Researcher: The target is a tail assembly chaperone from Oscillospiraceae: MEKLIFDSGIREFQINDNGVLRFNPGDPNVYARLMESGEKIQKVESELLAKAETAISADQEENNGAAMLQLMAEADRKVKEILAWIFGADNDFDKIFAGVNLMAVGANGERVLTNFLSALLPIVQEGAEKCARQQISAATTQAKGNRAQRRAAAKK

The starting nanobody is: EVQLVESGGGLVQAGDSLRLSCTASGRISSLNVVAWFRQAPGKEREFVSVILASGTSADYADSVRGRFSISADSAKNTVYLQMNSLKPEDTAVYYCAVGWWGQYIFGPRPENFDHWGQGTQVTVSS

Co-folded model of the target and the binder:
């Protein structure tokens, strides 16, 4: 079987001392999925809170801690699936984070998910800005070419 | 649905300080961004400051950097804009807006924010 090799723009990012995230920071499809992901992640957070409130209201307080841990594990799995949808299914986010629960709180008091996305933000912003500049430059060049062609046709 | 209420506006003298508050009536995710925009009469709405709702990432327009400070109080579901060394050109209606972290990727533009407050007037006299 022959390989087709080309530059896909995919870059590799070492995530702490754990796994490697692979994606193209200039890929418009990644940006579109990132823009759409807010509703998906908010739904996971809302469901977690609603189920936690239901569990607390139940007359079974001795098991509330275990129930909360199961709810956090479920939310973690859902968020990792959303991340794989955003950046590509070849990224196994459970392995990338060495099994860390993204809904857990890190040393700085923030959710691990928040710390990750905050660290990723400047990389994605730079890729998006570069991509936008390249598309504007290409459109401008095409417009200049089309204008020249129309002017040449008009002289005929 | 999130409803946003700004408060703390008023009339002050150049050099004075004001603190604006933006309180949400609904739940805000730690991955939402909260931004302040302002609009002077006859001008376009312009970006002032933005913070991740968790309080960890803040940014500012160059015109206010060093004078304004944004902070978040998650327990009160409130974001604050501390405005120091006010100038007459800071006169505007100040709007609070909430968006998703991903919407911030293309920069803090008004069309990237889905929920807006009604605004609070800030007037700085010379």
């Amino acid at each position: 079987m022959e390989k087709l090799i080309f530059d896909s723009g995919i870059r590799e990012f070492q995530i702490n001392d754990n796994g490697v995230l692979r994606f193209n920071p200039g890929d418009p499809n990644v940006y579109a999925r990132l823009m759409e992901s807010g509703e998906k992640i908010q739904k996971v957070e809302s469901e977690l809170l609603a189920k936690a409130e239901t569990a607390i209201s139940a007359d079974q307080e001795e098991n509330n801690g275990a129930a909360m841990l199961q709810l956090m594990a479920e939310a973690d799995r859902k968020v990792k699936e959303i991340l794989a949808w955003i950046f590509g299914a070849d990224n196994d986010f459970d392995k990338i984070f060495a099994g860390v629960n993204l809904m857990a709180v890190g040393a700085n008091g923030e959710r691990v998910l928040t710390n990750f996305l905050s660290a990723l933000l400047p990389i994605v912003q730079e890729g998006a800005e570069k991509c936008a500049r390249q598309q504007i430059s290409a459109a401008t060049t095409q417009a200049k070419g089309n204008r020249a062609q129309r002017r040449a046709a008009a002289k005929k | 649905e999130v409803q946003l209420v700004e408060s703390g506006g008023g009339l002050v003298q150049a050099g004075d300080s004001l603190r604006l508050s933006c309180t949400a009536s609904g739940r805000i995710s730690s991955l939402n961004v909260v931004a302040w925009f302002r609009q002077a009469p006859g001008k376009e709405r312009e970006f002032v400051s933005v913070i991740l709702a968790s309080g960890t990432s803040a940014d500012y327009a160059d015109s206010v950097r060093g004078r304004f400070s944004i902070s978040a109080d998650s327990a009160k579901n409130t974001v604050y804009l501390q405005m120091n060394s006010l100038k007459p050109e800071d006169t505007a209606v100040y709007y609070c807006a909430v968006g998703w972290w991903g919407q911030y990727i293309f920069g803090p533009r008004p069309e990237n924010f889905d929920h807006w407050g009604q605004g609070t007037q800030v007037t700085v006299s010379s």

Modeller: Every structure and binding effect discussed here is computed rather than measured.

Researcher: Numbering each chain sequentially, what does G102F in the binder's CDR3 do?

Modeller: It is predicted to be deleterious. Gly102 only grazes target Leu34 and Met35, and the mutant cannot be placed reliably, so contacts do not explain the loss. The starting design remains the parent sequence.

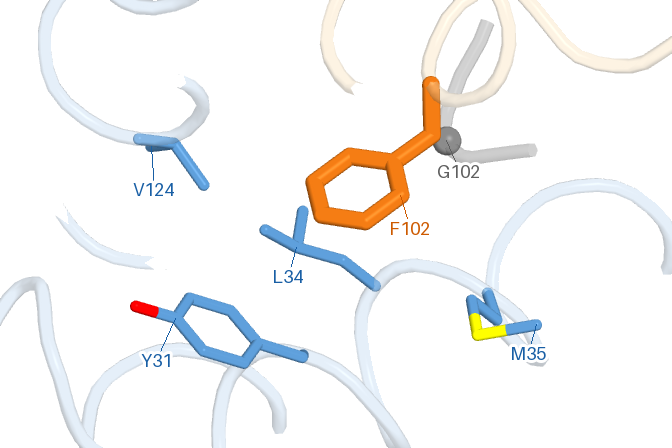
G102F is overlaid on the parent's pose, with the old residue gray, the new one orange and target Tyr31, Leu34, Met35 and Val124 blue. Dashes in these pictures mark polar contacts in a single prediction; the text goes by what most predictions agree on, which may be fewer bonds.

Researcher: What about S30E in CDR1 together with Y104H in CDR3?

Modeller: The modelled interaction gets weaker, and neither is kept. In the parent, Ser30 hydrogen-bonds to target Thr114, while Tyr104 rests against target Leu121 and Gln125. The mutant has no dependable pose, and either substitution could be responsible.

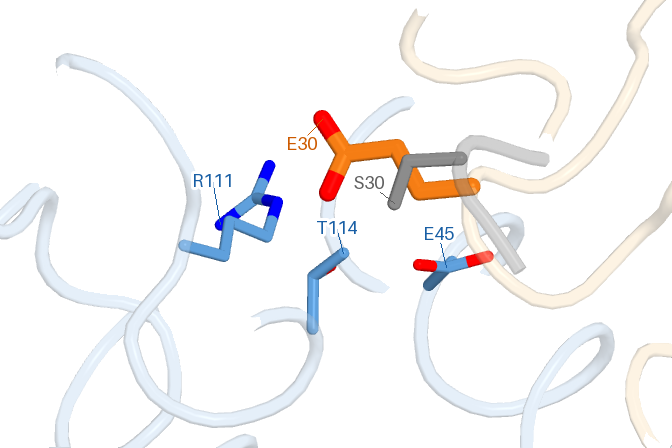
S30E is overlaid on the parent's pose near target Glu45, Arg111 and Thr114.

Researcher: How does S57R in CDR2 fare?

Modeller: It is a predicted gain and joins the parent sequence. Ser57 brushes target Ser118, whereas the longer arginine lightly touches target Leu121 and Pro122. Meanwhile, binder Trp100 loses its hydrogen bond to target Ser37, and binder Phe106 leaves target Met35. These contacts offer no clear reason for the improvement.

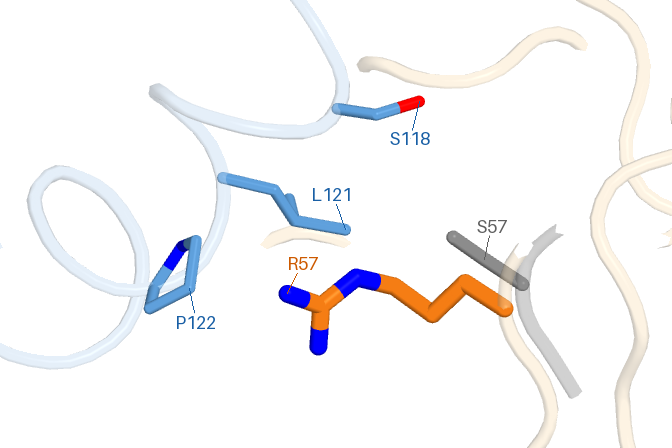
S57R is shown with target Ser118, Leu121 and Pro122.

Researcher: And S30L in CDR1?

Modeller: The calculation strongly disfavors it, so serine stays. Leucine lacks a hydroxyl to bond with target Thr114, and the mutant's placement is uncertain. Together with the earlier glutamate mutant, this suggests that a small polar side chain suits the position.

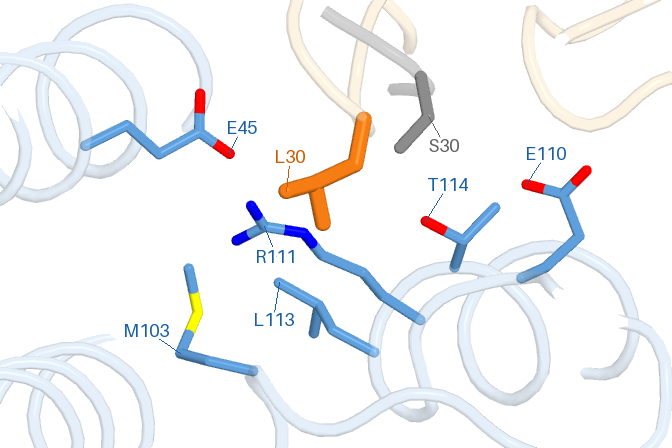
S30L appears among target Glu45, Glu110, Arg111, Leu113 and Thr114.

Researcher: What happens with W101K in CDR3?

Modeller: It brings a large predicted loss and is dropped. Trp101 lies against target Leu34, Leu117, Leu121 and Val124, a hydrophobic patch formed by helices. No trustworthy pose emerges for lysine, but burying its charge among those side chains would probably be costly.

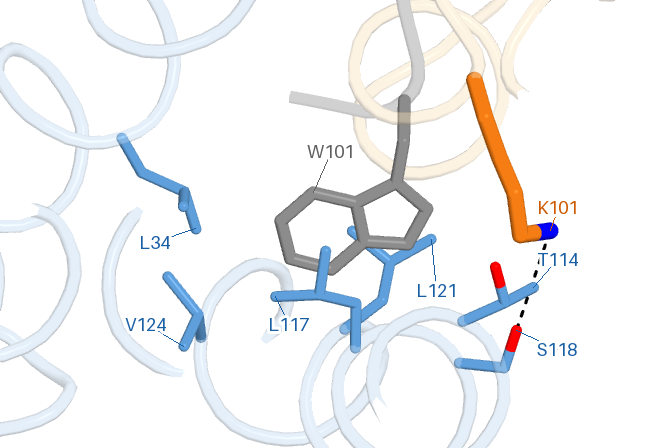
W101K is shown with target Leu34, Leu117, Leu121 and Val124.

Researcher: And W101L at the same position?

Modeller: The modelled interaction gets stronger, and this mutant becomes the parent sequence. Leucine keeps the contacts with target Leu117 and Leu121 while giving up Leu34 and Val124. Binder Arg57 gains a hydrogen bond to the backbone of target Ser118, and binder Ile105 meets target Leu121, although binder Leu31 leaves target Leu117. A smaller side chain that is still hydrophobic may let its neighbours settle differently.

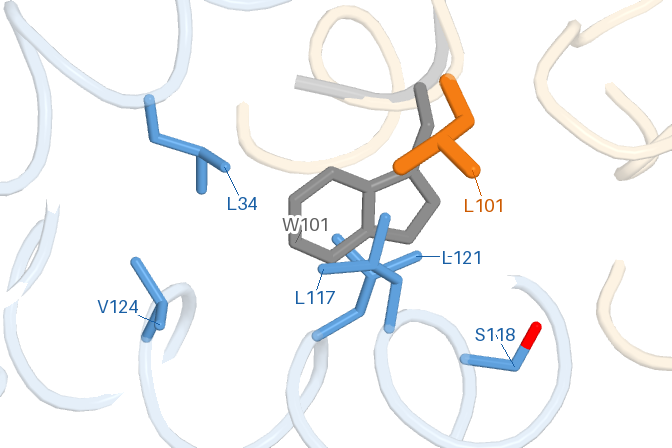
W101L is drawn beside target Leu34, Leu117, Ser118, Leu121 and Val124.

Researcher: What does V33A in CDR1 do?

Modeller: It is predicted to be damaging, so valine stays. Neither residue makes a consistent contact with the target, leaving the result unexplained at the interface. Valine might support the binder's own loops.

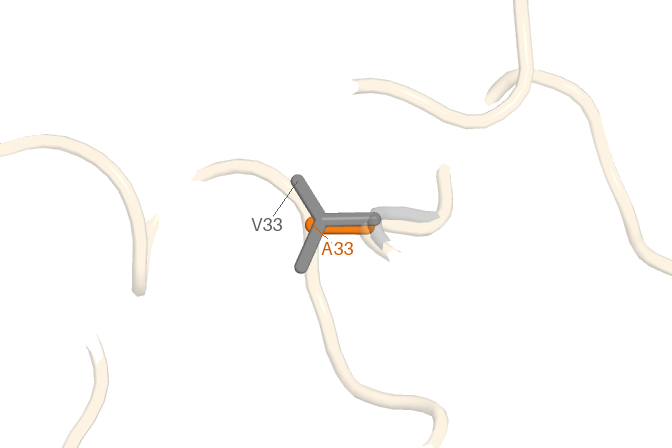
V33A is shown with no target residue close enough to draw.

Researcher: How does G102F behave in the current parent sequence?

Modeller: It is again disfavored by the calculation and is set aside. Where glycine skims target Met35, phenylalanine presses against target Leu34, Leu117 and Leu121. Binder Arg27 gains contact with target Leu49 and a salt bridge to target Glu53, and binder Ser54 bonds to target Glu110. However, binder Ser30 loses its packing against target Thr114, binder Leu52 leaves target Leu121, and binder Arg57 loses its bond to target Ser118. Accommodating the ring may cost more elsewhere than it returns.

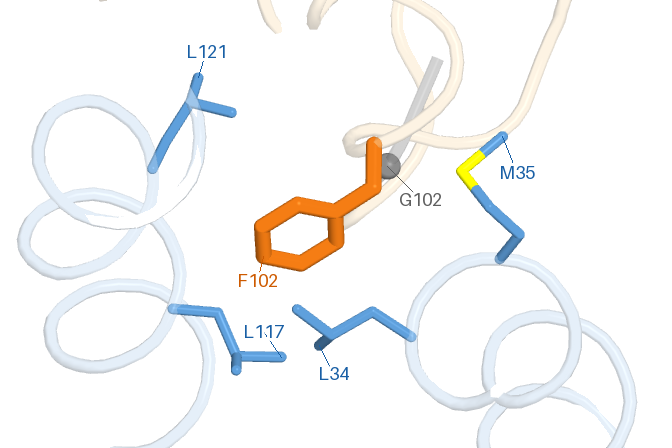
G102F is shown with target Leu34, Met35, Leu117 and Leu121.

Researcher: What about W100Y in CDR3?

Modeller: The modelled interaction gets much weaker, and tryptophan is retained. Trp100 hydrogen-bonds to the backbone of target Leu34 and covers target Met35, Gly38 and Ile41. The mutant cannot be positioned with confidence. Tyrosine is also aromatic, but its smaller ring and differently placed donor probably cannot reproduce that arrangement.

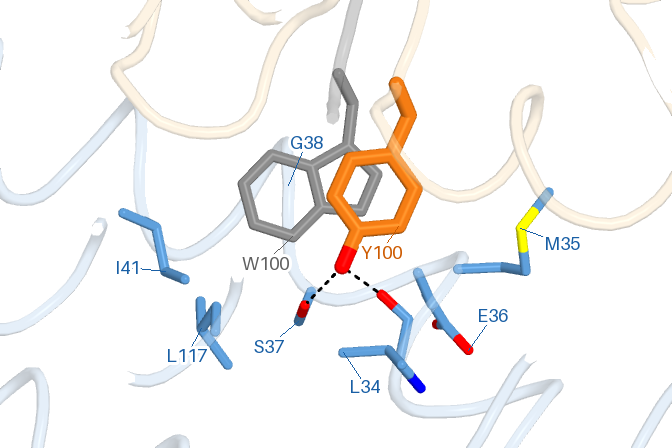
W100Y appears beside target Leu34, Met35, Ser37, Gly38 and Ile41.

Researcher: How does R57D in CDR2 come out?

Modeller: It is predicted to be highly deleterious, so arginine stays. Arg57 bonds to the backbone of target Ser118 and leans on target Pro122. The mutant's pose is unresolved, but aspartate is short, negative and unable to donate a side-chain hydrogen bond, any of which could matter.

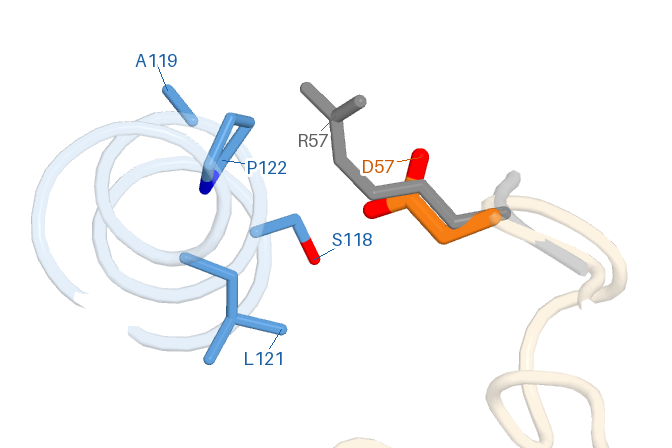
R57D is overlaid on the parent's pose near target Ser118, Ala119, Leu121 and Pro122.

Researcher: What about G102F combined with Y104L, both in CDR3?

Modeller: The pair is predicted to be beneficial, and both enter the parent sequence. Phe102 replaces glycine's faint contact with target Met35 by packing against target Leu34, Leu117 and Leu121. Position 104 exchanges tyrosine's contact with target Leu121 for a hydrogen bond from its own backbone to target Gln125. Binder Leu31 picks up target Ile41 and Leu117, and binder Arg27 reaches target Leu49. Binder Ser30, Leu52 and Arg57 lose packing against target Thr114, Leu121 and Pro122, respectively.

G102F alone is a predicted loss in the same parent, so its effect depends on position 104. Perhaps two aromatic rings compete for space around target Leu121, and leucine relieves the crowding. Without a mutant carrying only Y104L, the phenylalanine's own contribution remains unknown.

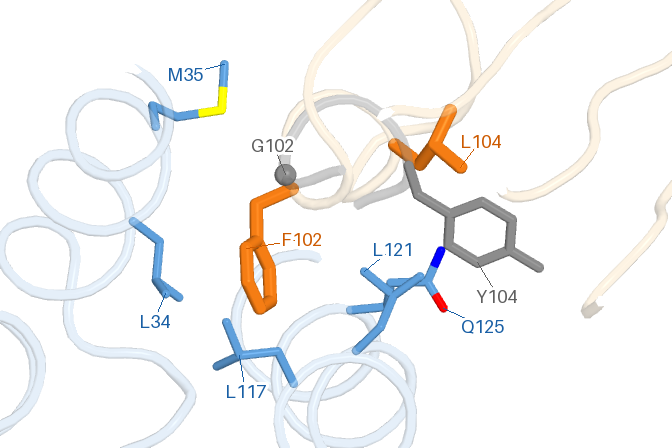
G102F and Y104L are shown with target Leu34, Met35, Leu117, Leu121 and Gln125.

Researcher: What does W100L in CDR3 do?

Modeller: The predicted loss is large, and the parent sequence stands. Here Trp100 bonds to target Ser37 and the backbone of target Leu34, while spanning target Met35, Ser37, Gly38 and Ile41. Leucine retains only Gly38. Binder Phe102 also leaves target Leu121, though the backbone of binder Ser30 gains a bond to target Glu45. The target's glycine probably leaves a shallow hollow that suits a broad, flat indole.

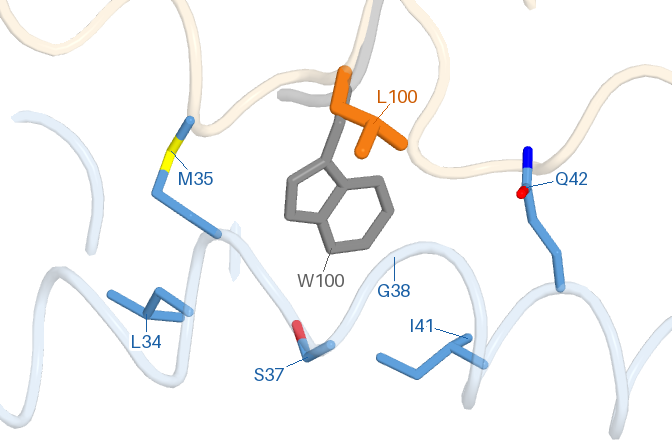
W100L is drawn with target Leu34, Met35, Ser37, Gly38 and Ile41.

Researcher: And L101I, next along the loop?

Modeller: It is predicted to be neutral, and leucine stays. Leu101 sits against target Leu117, whereas isoleucine only brushes target Ser118 and Leu121. Binder Leu31 loses target Ile41, and binder Trp100 loses target Met35. Exact shape at 101 seems to matter little here, perhaps because Phe102 covers the same patch.

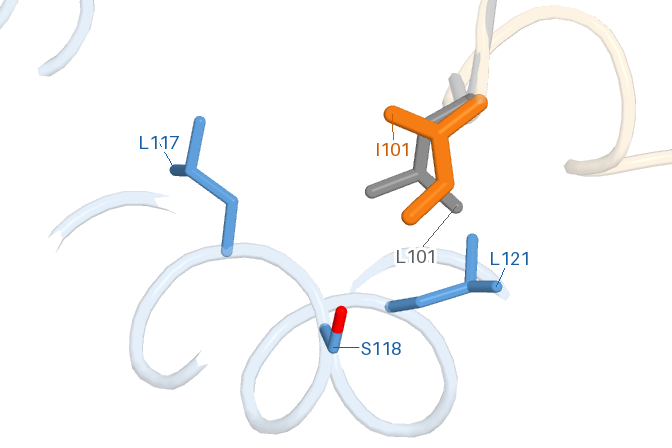
L101I is shown with target Leu117, Ser118 and Leu121.

Researcher: How does S54W in CDR2 fare?

Modeller: It is predicted to be tolerated, with no clear advantage, and is not carried forward. Serine's hydrogen bond to target Glu110 gives way to a glancing contact. Binder Ile105 gains target Leu34, while binder Gln103 and Phe106 lose target Met35 and Ala132, respectively. The position appears to have spare room, and its bond seems dispensable.

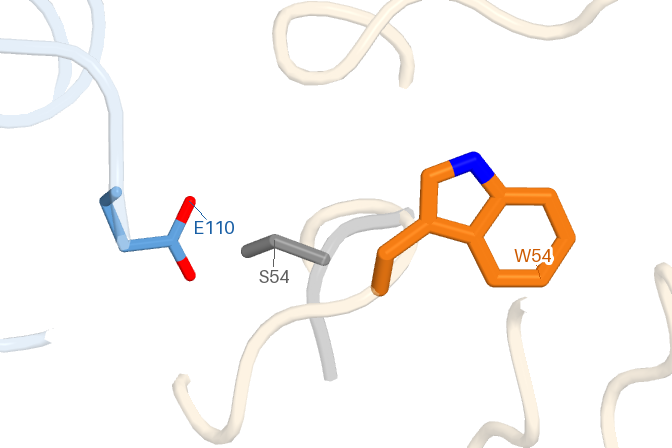
S54W appears beside target Glu110.

Researcher: What happens with F102R in CDR3?

Modeller: It is predicted to be severely damaging, so phenylalanine remains. Phe102 nestles against target Leu34, Leu117 and Leu121, and the mutant has no reliable placement. As with lysine at 101, the likely problem is a charge facing hydrophobic side chains.

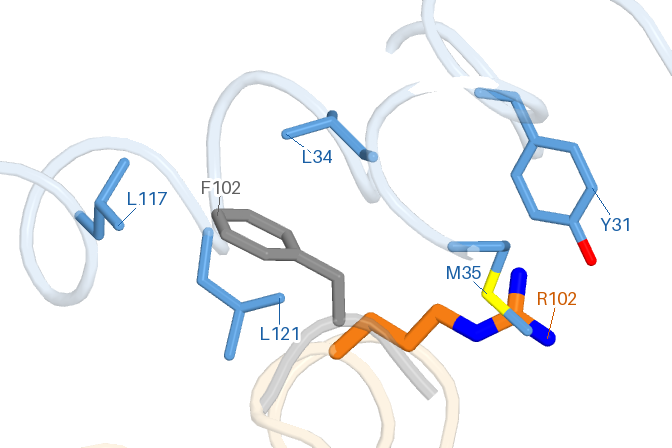
F102R is overlaid on the parent's pose near target Tyr31, Leu34, Met35, Leu117 and Leu121.

Researcher: Which design is best overall?

Modeller: The one carrying S57R, W101L, G102F and Y104L. Its modelled interaction is much stronger than the starting design's, and its interface is predicted with moderate confidence. Its sequence is: EVQLVESGGGLVQAGDSLRLSCTASGRISSLNVVAWFRQAPGKEREFVSVILASGTRADYADSVRGRFSISADSAKNTVYLQMNSLKPEDTAVYYCAVGWLFQLIFGPRPENFDHWGQGTQVTVSS

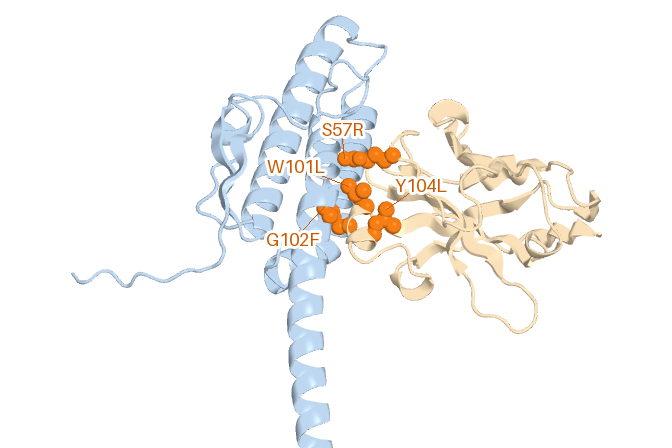
The final complex shows the target in pale blue and the binder in pale orange, with side chains that differ from the start as orange spheres.

Researcher: What does this target want from a binder?

Modeller: The predictions favor a largely hydrophobic CDR3 against the target's helices. They prefer tryptophan at binder position 100, lying over target Gly38 and bonding to the backbone of target Leu34. For the patch of target Leu34, Leu117 and Leu121, they favor leucine or isoleucine at 101, and phenylalanine at 102 when paired with leucine at 104. Binder Leu31, Ile105 and Phe106 extend the hydrophobic surface, though no substitution probes them.

Around that core, the predictions favor a small polar serine at binder position 30 beside target Thr114, and a long arginine at 57 near target Ser118. They argue against positive charge at 101 or 102, smaller side chains at 100, leucine at 30, aspartate at 57, and trimming binder Val33 to alanine.